# Antibody Fv design against a Bacillota response regulator receiver protein

Target sequence: MKLSMEEISHENEEEVIVRCYDTQEKWVEAIRAVTAGEVSVSAFAGEKAYRLKLSDIYYFEIVDGCSFLYCEKSVFECRQKLYEFEELCRSSMLFRCSKSMILNADKIQYVRPSVSGRFEATLTNNEKVIISRQYGGELKRLLGV

Starting Fv: VH: DVQLQESGPSLVKPSQTLSLTCSVTGDSISSDVWSWIRKFPGNRLEYMGFVYLGGFIKYNPSLKSRISITRDTSKNQYYLDLNSVTTEDTATYYCANTKYGYWGQGTLVTVSA VL: DIVLTQSPATLSVTPGNSVSLSCRASQSVDAFLHWYQQKSHESPRLLIKYADTLQSGIPSRFSGSGSGTDFTLSINSVETEDFGMYFCQQSDSSPRTFGGGTKLEIK

Computed backbone of the complex, before any changes:
């Protein structure tokens, strides 16, 4: 299999082109999963609308019937319900870490055990979040532990 | 140890603005979620609104033209203003962090001529 | 707005017996249903969050179950300190709404 790589200027959009005999082969599906991390979602701050890449999101949280997207230094409102956002996160490093939160495993700095089979994750911005016992299996799968 | 305490007048005249302060100790109001909730005579509870980290504010639509929630992070306080009150706004008002189940003691506000 | 209907309105029980309190939502709230206790002259106290998760510091005789539209709070072996009002509250849709309450009283 031949690999070709080209550096482009910032004026152009990055892309992956797959030339294959069957688009349903496992290696093609793995590439499809990697590029799904560039999926974006609409986010809102007052009347302003933004497009956020999933890879830039630290976590998604439902608070009092409202959805919020937390980034490194800013917070946005989201109009996706938990189950809708979870579907957008398929094949990404974002996983459900509690009944109200979806966490980006790529933003975890380290994890330590906590009470009752829970885990405490410290994020790269030093925020701490709890991963419930029920969702610890997905954490282990994503981090290879 | 997180504590919330409501303060403000216990009596307000109709058509005036009801103004309350919630003073928070043991945690910063610039993080997490901070709410106002009221309980009417007869045990009916109504969620009024909240302020979330990043300064996002959401109001119960039934109150949206009359309610204002603001905060002062330097004083670690957040505020409720309810305009154009009537006797139907007589209730016990609570400030709360609903995520962790922390509630103030509540303050009864009576709206009466 | 999502309406939460609690039944019964009043429940009389002899201490030591077990009870179940019902909360029914007018539309699905998934697991975003919480239970509060409020005794006379006290602030509401969170018992159960997200249908079945016991809040830290709450006795294990309390438990919750359900999803979607039908939810139950169970108290195993009621103690005298458990008498008071119980409210369910949903956080699936804005605005967050409360049920009308169930009064738990001594028989």
């Amino acid at each position: 299999m031949k690999l070709s790589m080209e550096e482009i200027s910032h004026e152009n959009e990055e892309e992956v082109i797959v030339r294959c005999y069957d688009t349903q082969e496992k290696w093609v599906e793995a590439i499809r999963a990697v590029t799904a991390g560039e999926v974006s979602v609409s986010a809102f701050a007052g009347e302003k609308a933004y497009r956020l890449k999933l890879s830039d999101i630290y976590y998604f949280e439902i608070v009092d019937g409202c959805s919020f997207l937390y980034c490194e230094k800013s917070v946005f409102e989201c109009r996706q319900k938990l189950y809708e956002f979870e579907e957008l996160c398929r094949s990404s490093m974002l996983f459900r870490c509690s009944k109200s939160m979806i966490l980006n495993a790529d933003k975890i700095q380290y994890v330590r055990p906590s009470v009752s089979g829970r885990f405490e994750a410290t994020l790269t911005n030093n925020e701490k979040v709890i991963i419930s016992r029920q969702y610890g299996g997905e954490l282990k799968r994503l981090l290879g532990v | 140890d997180v504590q919330l305490q409501e303060s403000g007048p216990s009596l307000v005249k109709p058509s005036q603005t009801l103004s309350l302060t919630c003073s928070v100790t043991g945690d910063s109001i610039s993080s997490d979620v901070w709410s106002w909730i009221r309980k009417f005579p007869g045990n009916r509870l109504e969620y009024m609104g909240f302020v979330y980290l990043g300064g996002f504010i959401k109001y119960n639509p039934s109150l949206k033209s009359r309610i204002s929630i603001t905060r002062d992070t330097s004083k670690n306080q957040y505020y409720l203003d309810l305009n154009s009150v009537t006797t139907e706004d007589t209730a016990t008002y609570y400030c709360a962090n609903t995520k962790y189940g922390y509630w103030g003691q509540g303050t009864l506000v009576t709206v009466s001529a | 707005d999502i309406v939460l209907t609690q039944s019964p309105a009043t429940l009389s029980v002899t201490p030591g017996n077990s009870v179940s309190l019902s909360c029914r939502a007018s539309q699905s709230v998934d697991a975003f249903l919480h239970w509060y206790q409020q005794k006379s002259h006290e602030s509401p106290r969170l018992l159960i969050k997200y249908a079945d998760t016991l809040q830290s510091g709450i006795p294990s005789r309390f438990s919750g179950s359900g999803s979607g539209t039908d939810f139950t709070l169970s108290i195993n072996s009621v103690e005298t300190e458990d008498f008071g009002m119980y409210f369910c509250q949903q956080s699936d849709s804005s605005p967050r709404t409360f049920g009308g309450g169930t009064k738990l009283e001594i028989k």

The site on the response regulator receiver protein centres on E61 to Y70, where strands flank the D64–G65 loop. It extends to strand residues V75 to E77, to K81 through Y83, and to R96, K99 and S100.

Binder residues carry H: for the heavy chain or L: for the light chain, and unprefixed residues belong to the target. Numbering is sequential along each chain. All structures and binding effects here are computed predictions, not experimental measurements. Each step is made on the best design so far and compared with it.

## The light-chain loops

Step 1 introduces L:R96->M, and the predicted effect is strongly positive. This CDR-L3 position gives up a salt bridge to D64 but still lies against it, while H:Y52 gains packing and a hydrogen bond with Y70. Enclosing an arginine here may cost more in lost hydration than the ion pair returns. The methionine is carried forward.

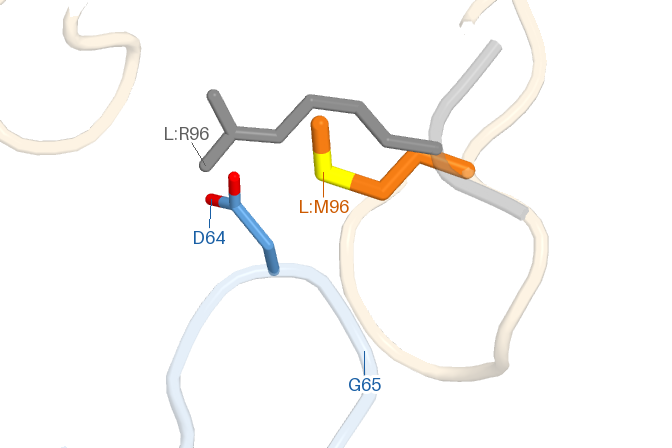
L:R96->M beside D64 and G65, with the old side chain gray, the new one orange and target residues blue. The close-ups each come from a single predicted structure, whose polar contacts are dashed; some don't hold up in repeat predictions, and the text doesn't count them.

In step 2, L:Y50->R + L:D92->G has a strongly negative predicted effect. In CDR-L2, the arginine keeps the backbone hydrogen bond to K99 but loses S100. In CDR-L3, glycine gives up the salt bridge and hydrogen bond to K81, and the L:S93–K81 and H:Y52–Y70 bonds also disappear. Both changes make the binder more positive near target lysines, a plausible shared cause. Neither is kept.

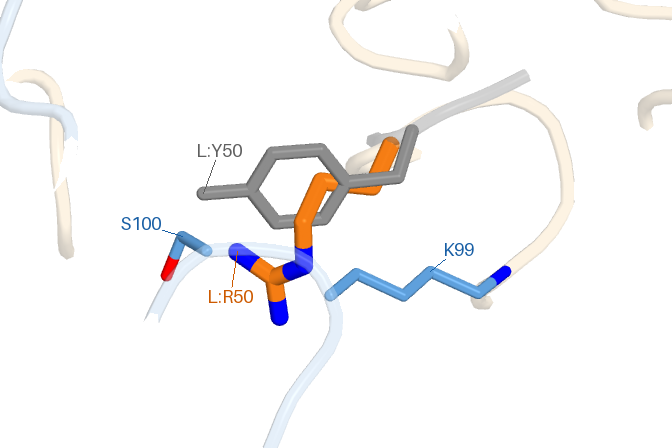
L:Y50->R with target K99 and S100.

Step 3 makes L:F32->D, with a negative predicted effect. The CDR-L1 ring rests on I62, L82 and S100, whereas aspartate only grazes K99. A short, charged side chain seems poorly suited to this largely nonpolar patch, and the change is dropped.

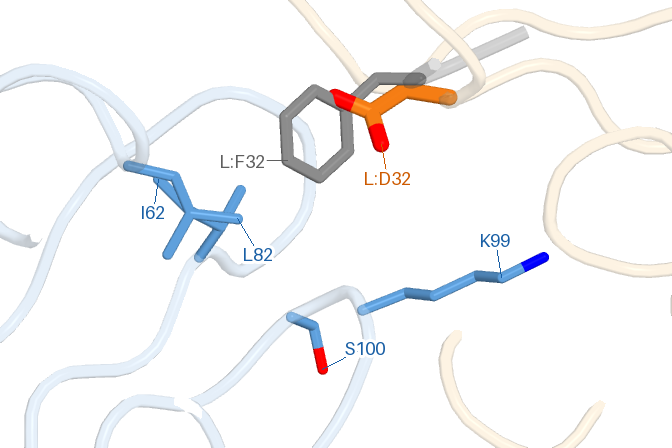
L:F32->D among target I62, L82, K99 and S100.

For step 4, L:T53->E + L:D92->Y, the predicted effect is positive. The CDR-L2 glutamate replaces a hydrogen bond to K99 with packing and a salt bridge. The tyrosine loses aspartate's bonds to K81 and sits loosely near G65, K81 and Y83. Charge pairing at K99 could explain the gain, but the contributions cannot be separated. Both changes are kept.

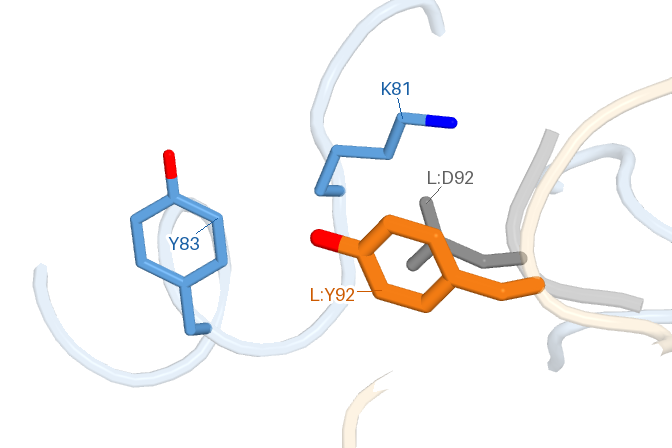
L:D92->Y near target K81 and Y83.

Step 5 combines L:F32->L + L:Y50->F, and its predicted effect is positive. Leucine retains I62 while letting go of L82 and S100. Phenylalanine preserves the tyrosine's contacts with K99 and S100, and L:A31 now meets K99. These small rearrangements do not clearly explain the gain. Both changes join the best design so far.

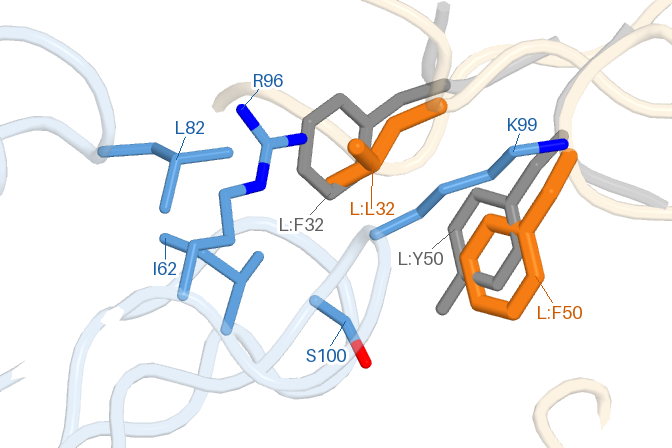
L:F32->L + L:Y50->F with target I62, L82, R96, K99 and S100.

With L:E53->R + L:Y92->R in step 6, the predicted effect is strongly negative. L:R53 loses the salt bridge to K99 and approaches target R118, while L:R92 lies close to K81. A salt bridge from L:D30 to target R96 also goes, as does the L:L32–I62 contact. Repulsion from this basic surface is the likely reason, and the pair is discarded.

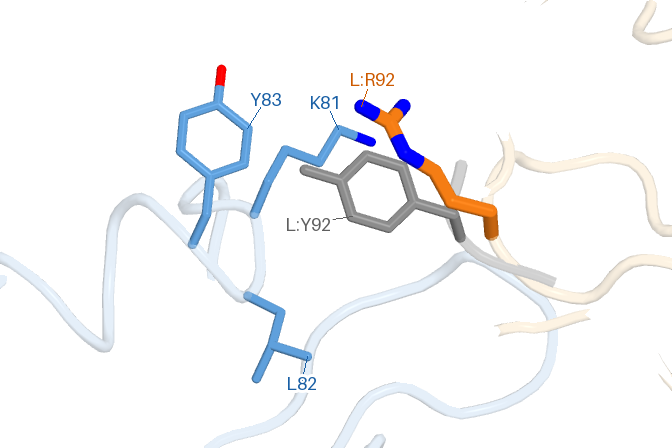
L:Y92->R beside target K81, L82 and Y83.

## The strand face, the D64 loop and CDR-L1

Step 7, H:L53->N + L:L32->I, gives a negative predicted effect. In CDR-H2, leucine's packing on V75 fades to a glancing contact from the polar asparagine. Isoleucine, which branches closer to the backbone than leucine, no longer rests on I62. Either loss of nonpolar contact could be responsible, and both leucines stay.

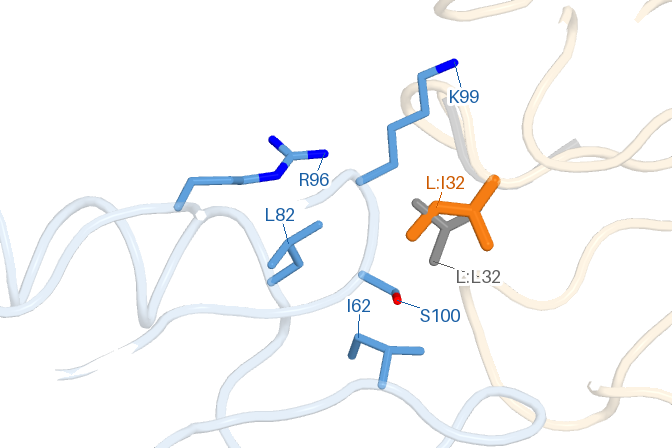
L:L32->I with target I62, L82, R96, K99 and S100.

The predicted effect of step 8, H:F50->L + L:F50->I, is strongly negative. The CDR-H2 ring spans D64, C66 and F68, but leucine reaches only D64, from which H:V33 and H:Y47 withdraw. On the light chain, isoleucine loses S100, and L:E53 switches from K99 to R118. Looser packing around the D64 loop may contribute, though neither change is isolated. Both are dropped.

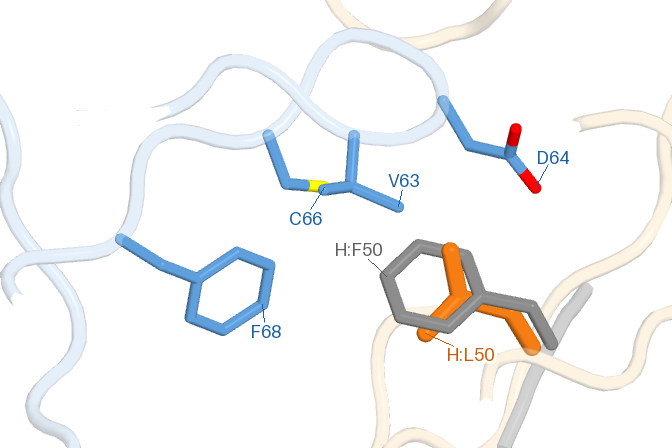
H:F50->L against target V63, D64, C66 and F68.

Step 9 introduces H:S35->H + H:Y52->I, with a strongly negative predicted effect. The CDR-H1 histidine gains packing and a hydrogen bond with D64, but H:V33 and H:Y47 lose their contacts there. In CDR-H2, isoleucine keeps F68 but lacks tyrosine's reach to V63 and Y70 and its hydrogen-bonding hydroxyl. Crowding at D64 and thinner coverage of the strands are both plausible causes. The pair is rejected.

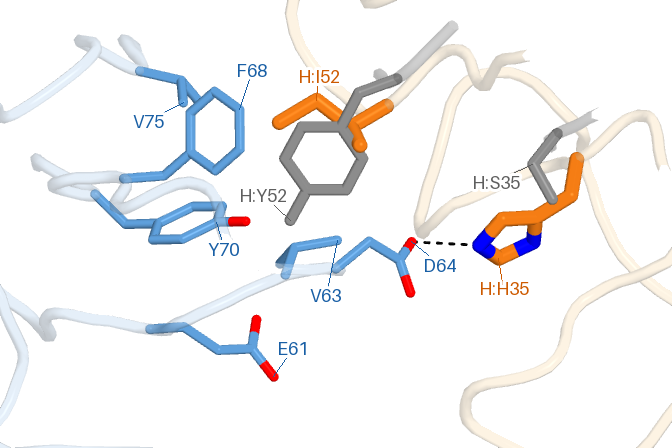
H:S35->H + H:Y52->I with target E61, V63, D64, F68, Y70 and V75.

In step 10, L:D30->I alone has a negative predicted effect. Its salt bridge to target R96 gives way to marginal contact with L82, R96 and K99. This CDR-L1 position appears to gain more from charge pairing than from nonpolar bulk, and the aspartate remains.

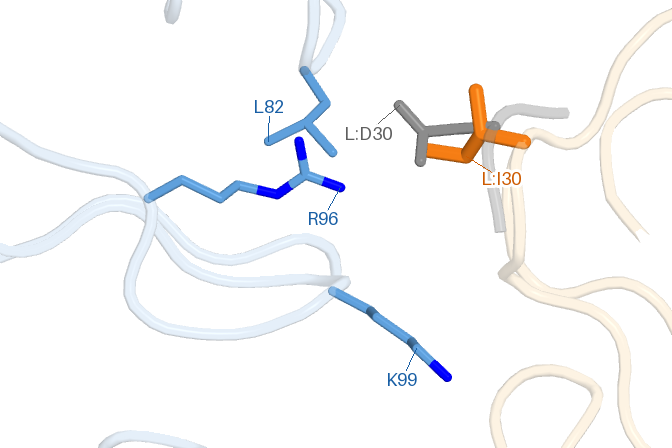
L:D30->I near target L82, R96 and K99.

Step 11 pairs H:F56->Y + L:M96->R, and the predicted effect is negative. The CDR-H2 tyrosine keeps the ring's contacts with A45, F68 and V75 to E77, adding a hydrogen bond to the V75 backbone. Arginine restores the salt bridge to D64. The added bonds do not explain the decline, but step 1 points to the arginine. Neither change is retained.

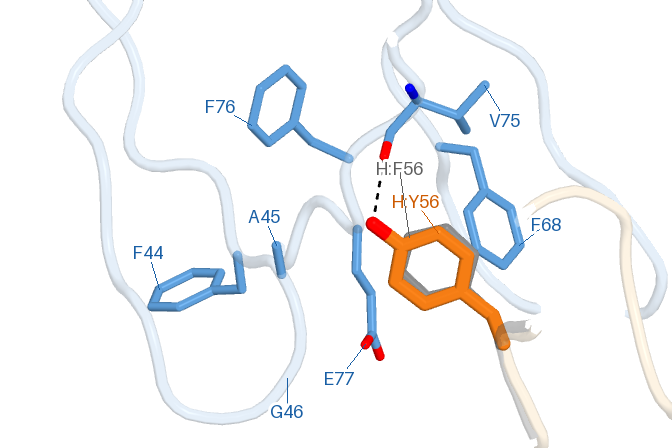
H:F56->Y over target A45, F68, V75, F76 and E77.

## CDR-L2 and target K99

For L:F50->D in step 12, the predicted effect is roughly neutral. Aspartate keeps the packing and backbone hydrogen bond with K99 without forming a salt bridge, and L:L32 takes over the contact with S100. The ring therefore seems dispensable, although the best design so far is unchanged.

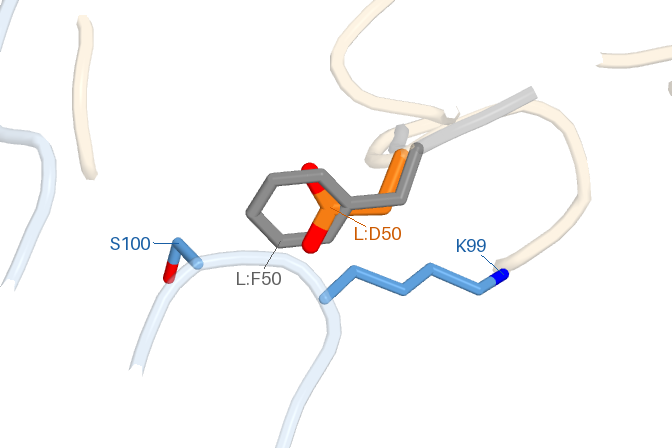
L:F50->D beside target K99 and S100.

Step 13, L:F50->Y + L:M96->R, has a negative predicted effect. Tyrosine reproduces the phenylalanine's contacts. Arginine again pairs with D64, while H:V33 loses its hold on that residue. In light of steps 1 and 11, the arginine is the likelier cause. Both changes are set aside.

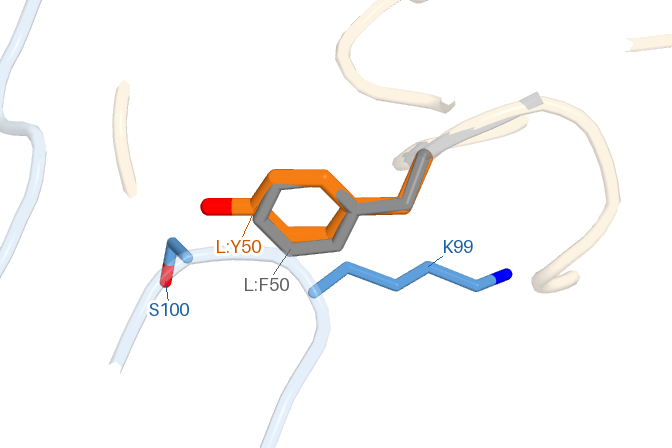
L:F50->Y with target K99 and S100.

In step 14, H:K99->Q + L:F50->Y, the predicted effect is about neutral. The CDR-H3 glutamine loses the salt bridge to E61, and the tyrosine adds a hydrogen bond to S100. The changes may each matter little, or they may offset one another. Neither is adopted.

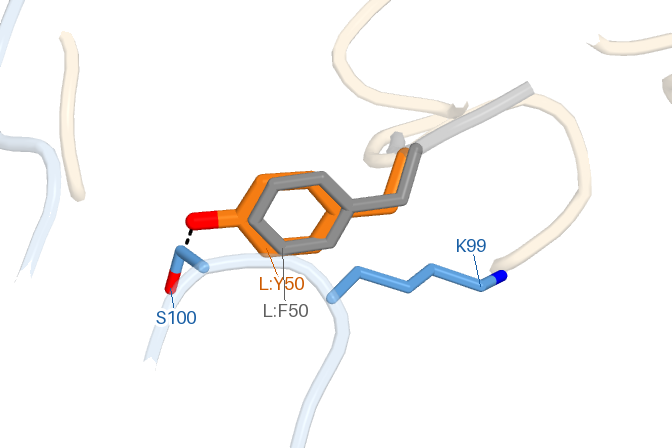
L:F50->Y next to target K99 and S100.

Step 15 makes L:F50->A, and the predicted effect is essentially neutral. Even alanine maintains contact and the backbone hydrogen bond with K99, while L:L32 again covers S100. This suggests that the position works mainly through its backbone, and that the loss in step 8 owes more to the heavy-chain change. L:F50 stays.

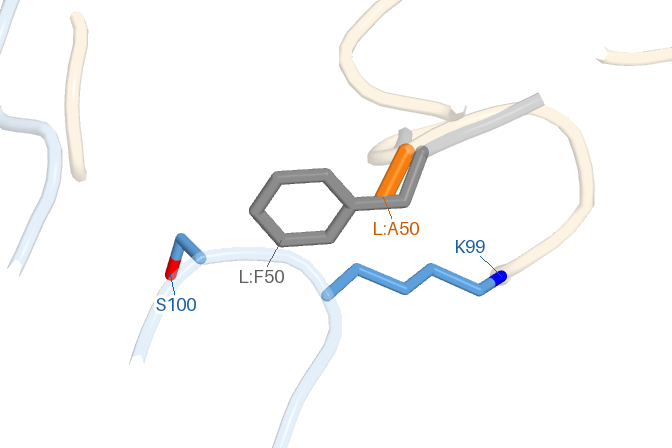
L:F50->A alongside target K99 and S100.

## Contacts with E61, Y70, D64 and R96

The predicted effect of H:Y52->L + H:K99->L, in step 16, is negative. H:L52 still lies on V63 and F68 but loses the packing and hydrogen bond with Y70. H:L99 gives up the E61 salt bridge and finds no stable partner. Steps 9 and 14 hint that the tyrosine matters more, without proving it. The pair is not kept.

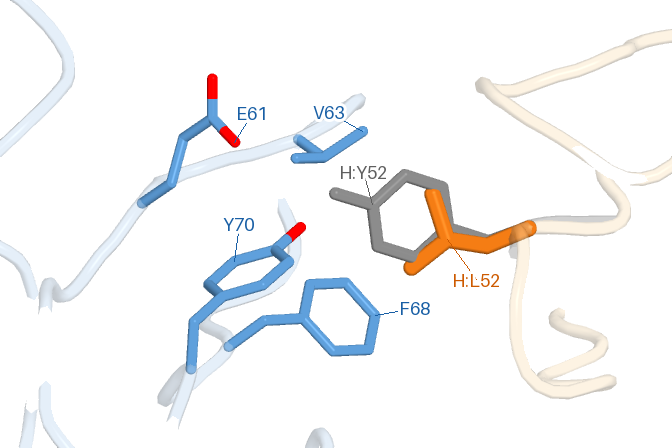
H:Y52->L among target E61, V63, F68 and Y70.

Step 17 applies H:S35->N + L:D30->Y, with a negative predicted effect. Asparagine forms a hydrogen bond to D64, which serine only skims. Tyrosine exchanges the salt bridge to target R96 for packing on Y83. Losing that bridge fits step 10, although a cost from the asparagine cannot be excluded. Both changes are dropped.

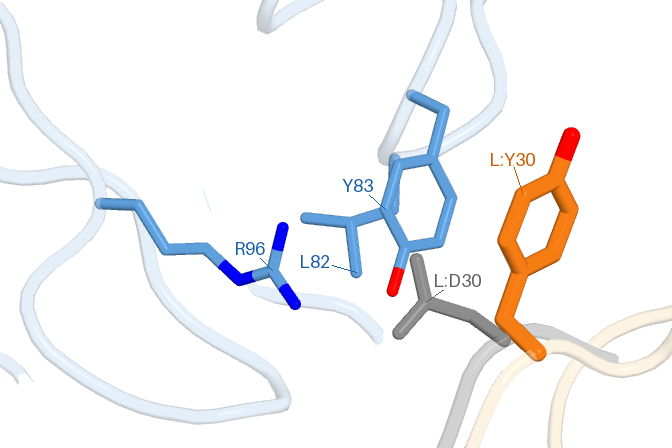
L:D30->Y near target L82, Y83 and R96.

## The whole interface

The best design overall is the one from step 5, carrying L:F32->L + L:Y50->F + L:T53->E + L:D92->Y + L:R96->M with an unchanged heavy chain. It is predicted to be far better than the start, and its interface is modelled with confidence.

Final Fv: VH: DVQLQESGPSLVKPSQTLSLTCSVTGDSISSDVWSWIRKFPGNRLEYMGFVYLGGFIKYNPSLKSRISITRDTSKNQYYLDLNSVTTEDTATYYCANTKYGYWGQGTLVTVSA VL: DIVLTQSPATLSVTPGNSVSLSCRASQSVDALLHWYQQKSHESPRLLIKFADELQSGIPSRFSGSGSGTDFTLSINSVETEDFGMYFCQQSYSSPMTFGGGTKLEIK

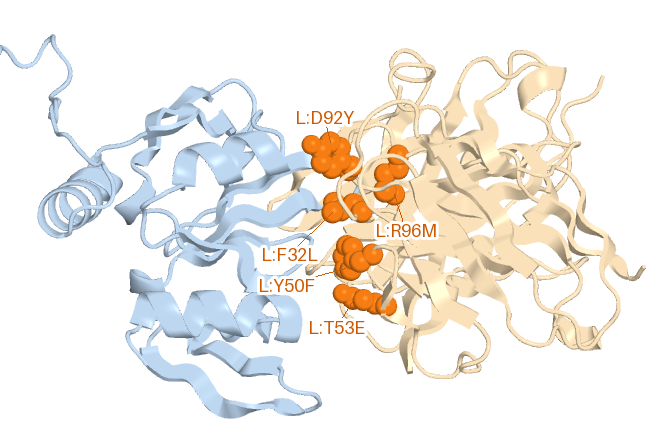
The final complex, with the target pale blue, the binder pale orange and side chains that differ from the start as orange spheres.

On the strand face around F68, the predictions favor aromatic side chains at H:F50 and H:Y52, accompanied by the ring of H:F56 and by H:L53 on V75. Smaller replacements there fare worse, though each comes with another change. Beside D64, the clearest preference is for neutral, flexible L:M96 over arginine, despite the salt bridge arginine offers. Designs that enlarge H:S35 to bond with D64 bring no benefit.

On the basic flank, the predictions favor acidic partners: L:D30 for target R96, and probably L:E53, alongside L:D52, for target K99. They also favor a nonpolar residue such as L:L32 against I62. L:F50 tolerates alanine or aspartate, both of which preserve its backbone hydrogen bond. The features to avoid are arginines facing the basic flank or D64, aspartate in place of L:L32, and loss of the charge at L:D30.